Interviewer: The surface this nanobody covers is a helix, the loop after it and a neighbouring strand on the POTRA domain of FtsQ, a cell division protein from Mycobacteroides abscessus.

The target sequence is: MSVRQTVVTGTGVVTQEDVLGALSIPKGTRLLQIDTAAAADRVASIRRVASARVQCEYPSTLRVTIVER

The starting nanobody, numbered sequentially rather than by an antibody scheme, is: EVQLVESGGGLVQPGGSLRLSCAASGFTSDYYVDYWVRQAPGKGLEWVATITSRGGRTYYVDSVKGRFTISRDNAKKSLYLQMNSLRAEDTAVYYCAREEFDDNPAYYDYNDGYYRGQGTLVTVSS

Modelled complex:
Amino acid sequence: MSVRQTVVTGTGVVTQEDVLGALSIPKGTRLLQIDTAAAADRVASIRRVASARVQCEYPSTLRVTIVER
Amino acid sequence: EVQLVESGGGLVQPGGSLRLSCAASGFTSDYYVDYWVRQAPGKGLEWVATITSRGGRTYYVDSVKGRFTISRDNAKKSLYLQMNSLRAEDTAVYYCAREEFDDNPAYYDYNDGYYRGQGTLVTVSS
């Protein structure tokens, strides 16, 4: 199973581009190879992000949820 | 008719340097993320580096940090990967890729616009 969709929610001042860049998980990445905790840490490193969650949703969706400061 | 065309691959000795280029044409979106990915012989694709379209923020896989630099020249519509201190394990076909998206804070943001070039071979060998 590989990523075919990436869904980003909770953006506002932080843009989808900022989140997708920090995430650095392009389409086609194998779901079983994704370290979601590490990915969440990268997204949370964005200055205006208070918290981030990265979840693999079967069969091919990567969900990224952020809370802005 | 969107296109991504890589160039600059070749044979280089360990410790050497090489600069890859990726020419982008036909794209109309202002919202995208560009990547370099690579595929070593007999292996799957490995993400190498990321650059955002706005702000130019960069990210790297740990194994290339300090050795590789991703950059973009918007006037030339070109993406680059400067590779220094090359090692045998860097041998791979290198691809540039672009993901286009709508910069919309709505819950349902589908980024189906994924494009990847044909690749350029980099061989690091004595």

How is each round judged?

Designer: Against the reference, meaning the best design so far. Every structure and every shift in binding is a computed prediction, with nothing measured. All substitutions are in the binder.

Interviewer: We begin with phenylalanine in place of Tyr59 in CDR2 and arginine in place of Glu99 in CDR3. Tyr59 rests on target Gly21 and Ala22, while Glu99 lies against target Pro26 and Lys27 and hydrogen-bonds to the lysine's backbone. Would the pair help or hurt the interaction?

Designer: Hurt, the prediction says, so the reference stands. Phe59 keeps its contacts and adds target Arg42, but Arg99 only grazes Lys27, and binder Tyr35 leaves Pro26. New contacts elsewhere don't compensate. Arginine may be a poor neighbour for the positive lysine, though neither substitution is tested alone.

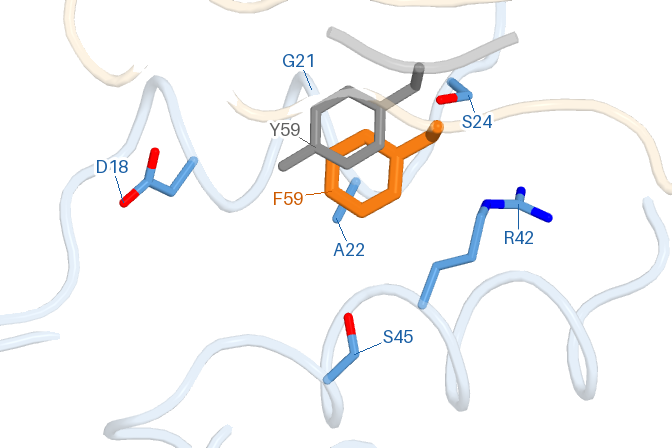
Phenylalanine (new, orange) in place of Tyr59 (old, gray), with target residues in blue, including Gly21, Ala22 and Arg42. Here and below, any dashes link polar atoms that lie close in one sampled model; the description keeps to bonds found in a majority of the models.

Interviewer: Tyr107 in CDR3 just brushes the target's Val7, Val8 and Thr9. Is arginine in its place likely to make the binder stickier?

Designer: No, predicted binding is about the same, and tyrosine stays. Arg107 finds no lasting partner, which suggests the ring adds little.

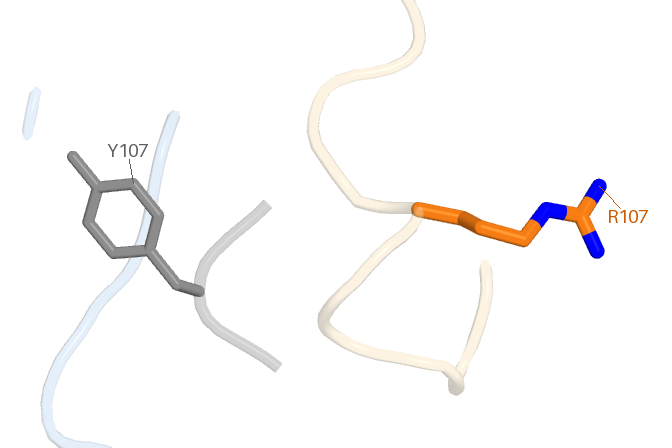
Arginine in place of Tyr107, with the old binder overlaid on the new pose.

Interviewer: In CDR3, Phe101 sits against target Gln16, Glu17 and Leu20, and Asn111 grazes target Gln5 and Lys27. Would histidine in place of Phe101, with aspartate in place of Asn111, tighten or loosen the grip?

Designer: Neither, as modelled, so they are set aside. His101 still covers Glu17 and Leu20 and hydrogen-bonds to Glu17, perhaps offsetting the lost Gln16 contact. Asp111 only skims target Arg4.

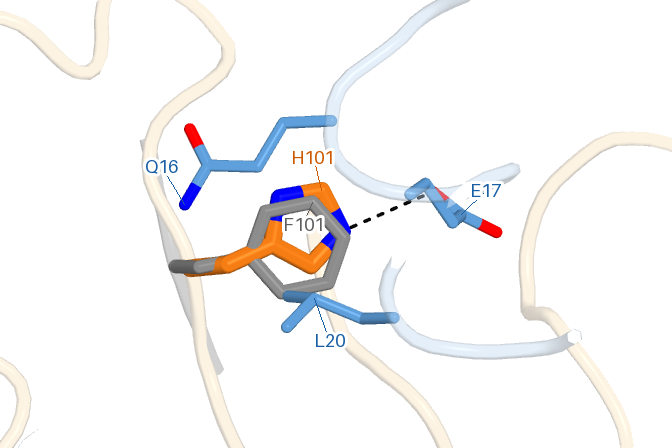
Histidine in place of Phe101, beside target Gln16, Glu17 and Leu20.

Interviewer: Asn104 in CDR3 scarcely reaches target Gln16. If a variant with glutamine in its place were made, would it lose grip?

Designer: No, its grip is expected to stay about the same, and the reference holds. The longer amide still only brushes Gln16, so the position looks peripheral.

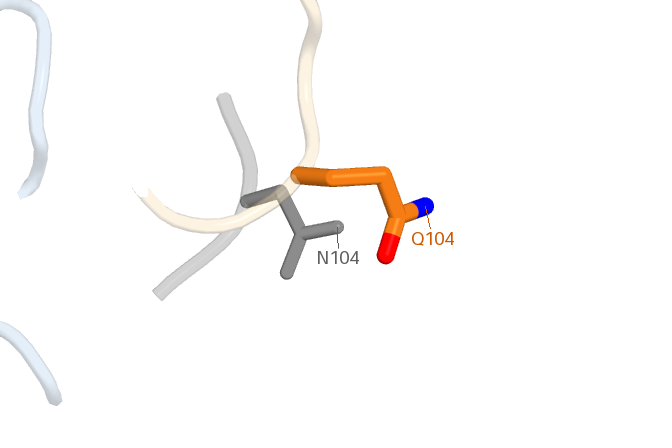
Glutamine in place of Asn104.

Interviewer: Now take glycine in place of Phe101, which lies on the target helix, and serine in place of Asp109, a CDR3 residue faintly touching target Thr6 and Val7. Would they help or hurt?

Designer: Hurt badly, by prediction, and both are dropped. No reliable bound arrangement emerges, so there are no contacts to read. Glycine removes the side chain covering Leu20 and makes the loop more flexible, a plausible cause, but the serine may share the blame.

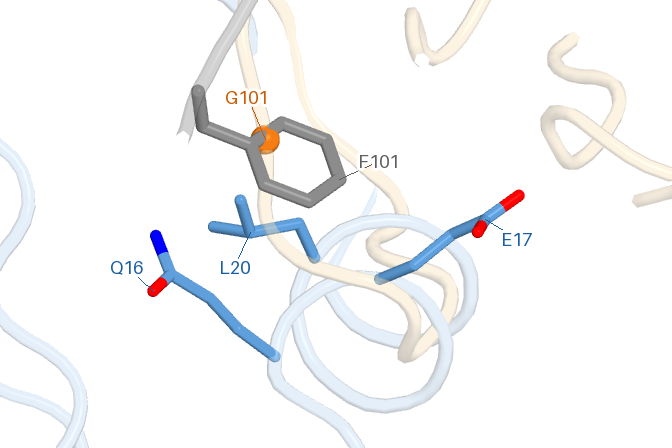
Glycine in place of Phe101, overlaid on the earlier design's pose, with target Gln16, Glu17 and Leu20.

Interviewer: Gly55 in CDR2 has no consistent target contact, and Tyr107 only skims the strand. Is arginine in place of Gly55, with threonine in place of Tyr107, likely to make the binder stickier?

Designer: Yes, it is predicted to be stickier, and this becomes the reference. Arg55 leans on target Asp18 and forms a salt bridge with it, while Thr107 has no stable contact. A positive charge suits that acidic stretch of helix, but this round can't apportion the credit.

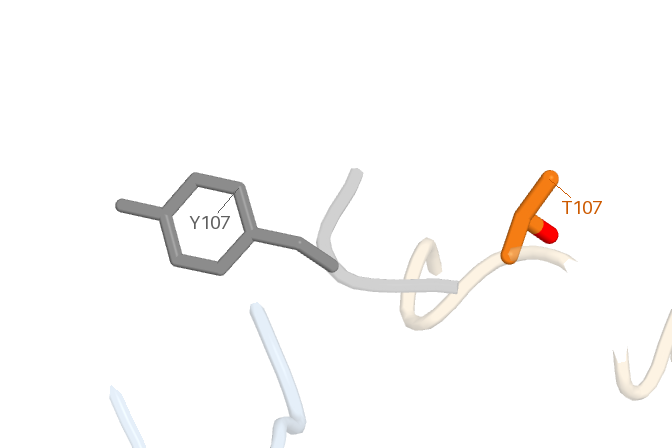
Threonine in place of Tyr107, with the old binder overlaid on the new pose.

Interviewer: Arg57 in CDR2 also forms a salt bridge with target Asp18, and Phe101 covers target Gln16, Glu17 and Leu20. Would asparagine in place of Arg57 and valine in place of Phe101 tighten or loosen the grip?

Designer: Tighten it, in the prediction, and both carry forward. Asn57 gives up the salt bridge, while Val101 reaches the same residues as the ring did. Binder Val33 gains contact with target Glu17, and binder Glu99 leaves target Pro26. A compact hydrophobic side chain may seat better on the helix, though the contacts don't clearly explain the gain.

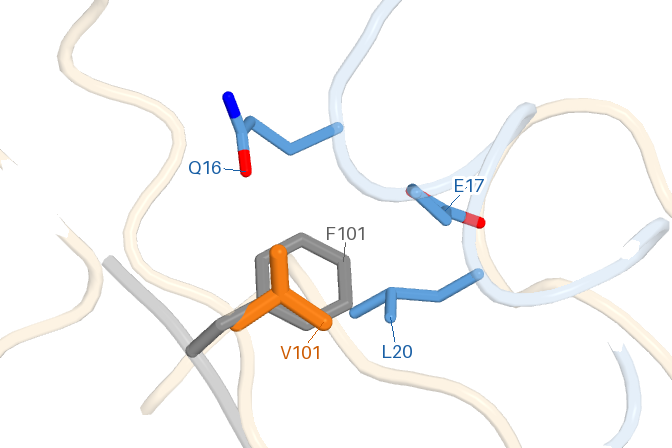
Valine in place of Phe101, beside target Gln16, Glu17 and Leu20.

Interviewer: Asp102 in CDR3 lightly touches target Gln16. With serine in its place, would the binder lose grip?

Designer: No, its computed grip stays level, and aspartate remains. Ser102 touches Gln16 just as lightly. Binder Pro105 gains a backbone hydrogen bond to target Thr11 while Val101 leaves Gln16, possibly an even trade.

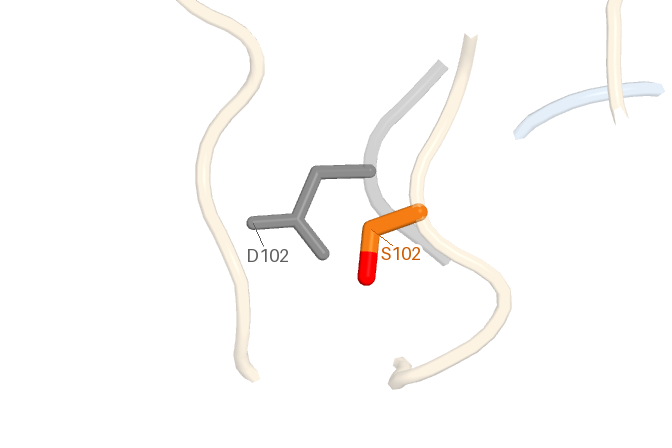
Serine in place of Asp102.

Interviewer: Tyr35 in CDR1 lies against target Pro26, and Tyr59 against target Gly21 and Ala22. Would lysine in place of Tyr35 and asparagine in place of Tyr59 help or hurt?

Designer: They are predicted to hurt severely, so both tyrosines stay. The variant can't be placed on the target with any confidence. Proline, glycine and alanine offer a surface that probably favors broad rings over charged or small polar groups, although either substitution could dominate the loss.

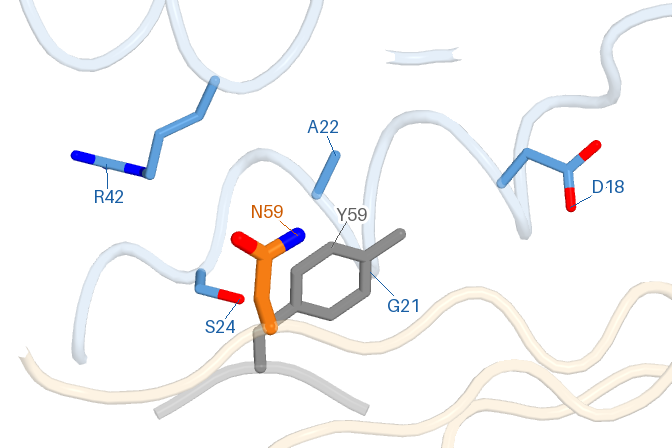
Asparagine in place of Tyr59, with target residues including Gly21, Ala22 and Ser24.

Interviewer: What about glycine in place of Arg55, which now pairs with target Asp18? Is that likely to make the binder stickier?

Designer: No, modelled binding is essentially unchanged, and the reference keeps arginine. Gly55 makes no lasting contact, so the salt bridge seems dispensable here. That hints that Thr107 mattered in the earlier gain, but positions 57 and 101 have changed since.

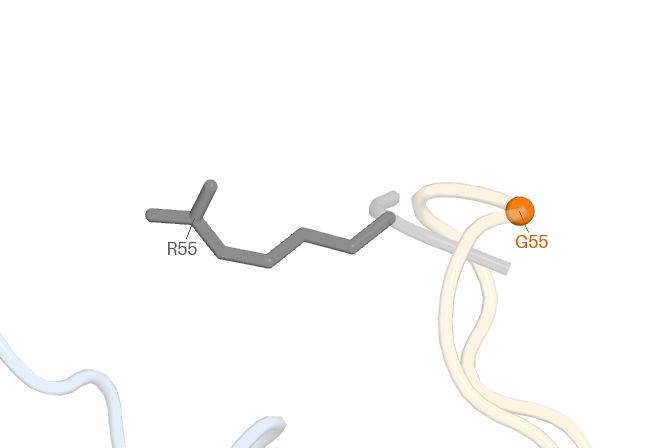
Glycine in place of Arg55, with the old binder overlaid on the new pose.

Interviewer: Tyr35 rests on target Pro26, and Ser53 in CDR2 hydrogen-bonds to target Glu17 through both backbone and side chain. Would leucine in place of Tyr35 and arginine in place of Ser53 tighten or loosen the grip?

Designer: Loosen it greatly, as computed, and neither is kept. Leu35 still meets Pro26, and Arg53 retains the backbone bond, but the hydroxyl's bond is gone and no salt bridge replaces it. Glu17 may need a small, precisely placed donor, or leucine may be a poor stand-in for the ring.

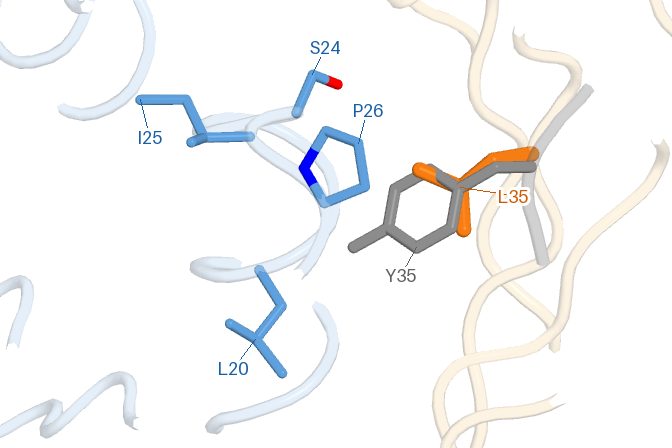
Leucine in place of Tyr35, with target Leu20, Ser24, Ile25 and Pro26.

Interviewer: Tyr32 in CDR1 grazes target Glu17, and Thr52 in CDR2 presses against it. If a variant had phenylalanine in place of Tyr32 and isoleucine in place of Thr52, would it lose grip?

Designer: No, a similar grip is expected, and the reference stands. Phe32 hydrogen-bonds to Glu17 through its backbone, and Ile52 preserves threonine's contact. Neither hydroxyl appears essential.

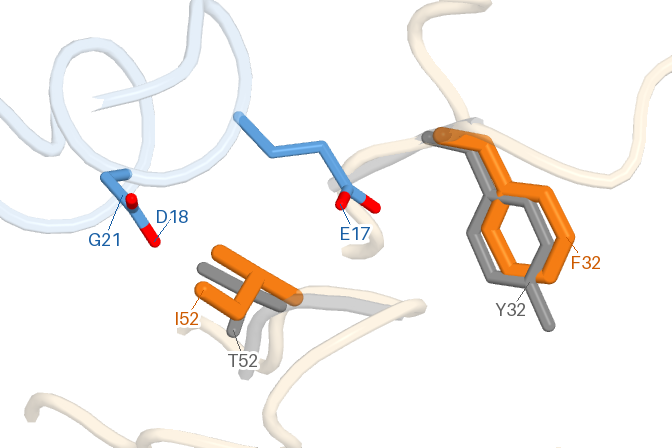
Isoleucine in place of Thr52 and phenylalanine in place of Tyr32, with target Glu17, Asp18 and Gly21.

Interviewer: Glu99 currently lies against target Lys27. Would tryptophan in its place help or hurt?

Designer: Help, according to the prediction, and it joins the reference. Trp99 itself only brushes target Thr6 and Leu20. Around it, however, binder Val33 gains target Gly21, Tyr35 gains target Ser24, and framework Val37 gains target Pro26, while Val101 loses Gln16. I infer that uncharged bulk helps the neighbours settle onto the target, which the charged arginine in the earlier pair may have done less well.

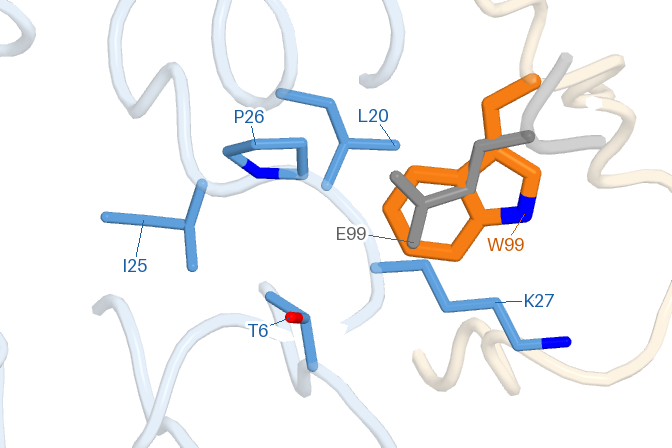
Tryptophan in place of Glu99, with target residues including Thr6, Leu20, Pro26 and Lys27.

Interviewer: In this reference, CDR3's Asp102 and Asn104 have no persistent target contact. Are threonine in place of Asp102 and serine in place of Asn104 likely to make the binder stickier?

Designer: No, predicted binding hardly moves, and neither is adopted. Both merely skim target Gln16, consistent with positions on the rim of the interface.

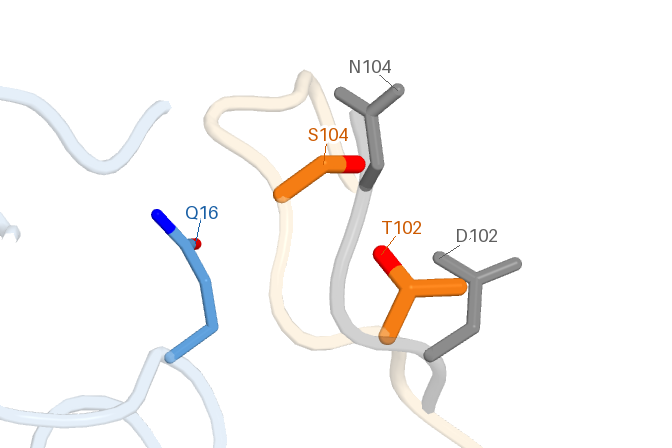
Serine in place of Asn104 and threonine in place of Asp102, near target Gln16.

Interviewer: Val33 in CDR1 sits on target Leu20 and Gly21. Would leucine in its place tighten or loosen the grip?

Designer: Neither, by the computed result, so valine stays. Leu33 also reaches target Glu17, but binder Tyr35 loses target Ser24, and those changes may cancel.

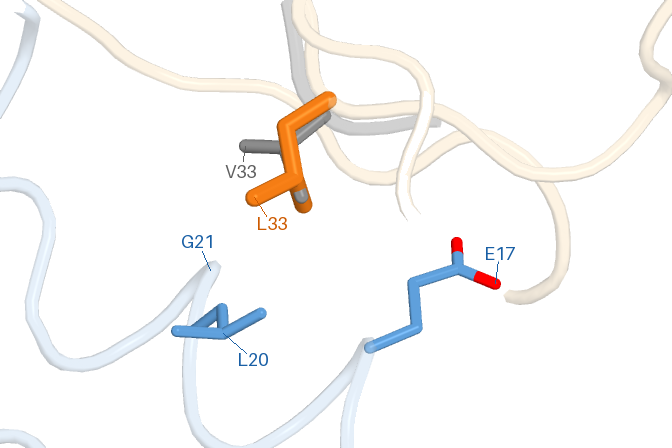
Leucine in place of Val33, beside target Glu17, Leu20 and Gly21.

Interviewer: Val101 touches target Glu17 and Leu20. Tyr110 in CDR3 nestles among the target's Val3, Arg4, Gln5, Ile25, Pro26 and Lys27, hydrogen-bonding to Thr6 and the Ile25 backbone and pairing its own backbone with Arg4's. With phenylalanine in place of Val101 and aspartate in place of Tyr110, would the binder lose grip?

Designer: Yes, its predicted grip loosens sharply, and the pair is discarded. Phe101 keeps valine's contacts and binder Trp99 gains Leu20, but Asp110 holds only Arg4, backbone bond included. Since earlier references tolerate Phe101, the likelier cause is losing the ring that spans the target's strand and loop.

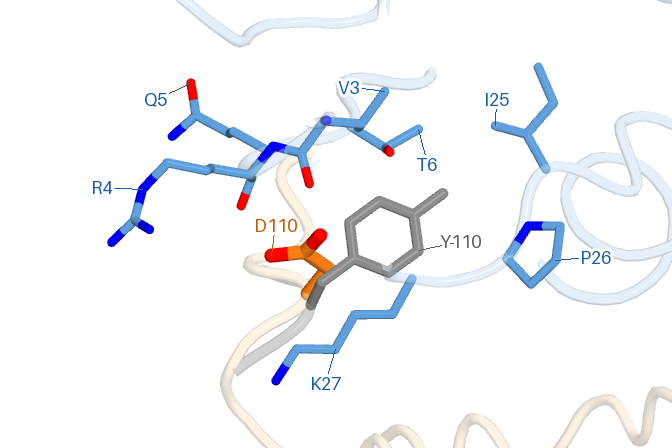
Aspartate in place of Tyr110, with target residues including Arg4, Thr6, Ile25 and Pro26.

Interviewer: Asn111 now hydrogen-bonds to target Lys27. Would aspartate in its place help or hurt?

Designer: Neither, really, in the prediction, and asparagine remains. Asp111 forms a salt bridge with Lys27, but the cost of drawing charges away from water may absorb the benefit.

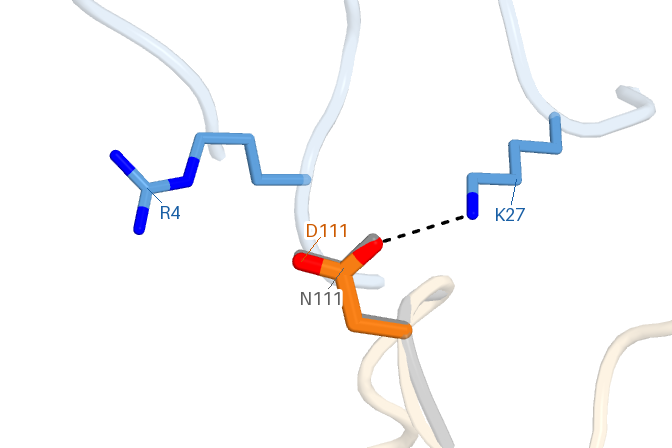
Aspartate in place of Asn111, with target Arg4 and Lys27.

Interviewer: Which design comes out best overall?

Designer: The one carrying Arg55, Asn57, Trp99, Val101 and Thr107. It is predicted to bind far better than the start, and its interface is modelled with confidence.

Its sequence is: EVQLVESGGGLVQPGGSLRLSCAASGFTSDYYVDYWVRQAPGKGLEWVATITSRRGNTYYVDSVKGRFTISRDNAKKSLYLQMNSLRAEDTAVYYCARWEVDDNPATYDYNDGYYRGQGTLVTVSS

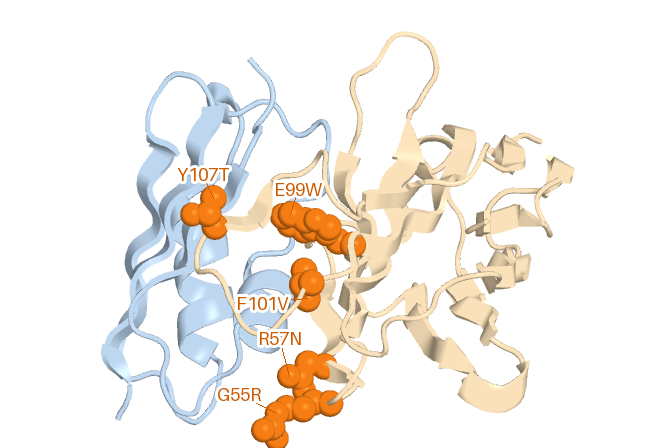
The whole final complex, with the target pale blue, the binder pale orange and side chains that differ from the start as orange spheres.

Interviewer: So what does this target want from a binder?

Designer: The predictions favor aromatic cover over the target's loop and helix end, supplied by binder Tyr35, Trp47, Tyr59 and Tyr114, with Tyr110 bridging loop and strand. CDR3 also runs along that strand, where binder Ala106, Tyr108 and Tyr110 make backbone hydrogen bonds with target Val8, Thr6 and Arg4. Tryptophan at 99 is the only substitution predicted to improve binding by itself.

On the helix, they favor hydrophobic side chains at binder positions 33 and 101, where valine suffices, and a small hydrogen-bond donor at 53 facing target Glu17. Salt bridges from 55 or 111 add little predicted affinity, and 102 and 104 tolerate the polar replacements tried.

They disfavor aspartate at 110, glycine at 101, arginine at 53 or 99, and giving up the rings at 35 and 59. Each of those warnings comes from paired substitutions, so the individual blame remains an inference.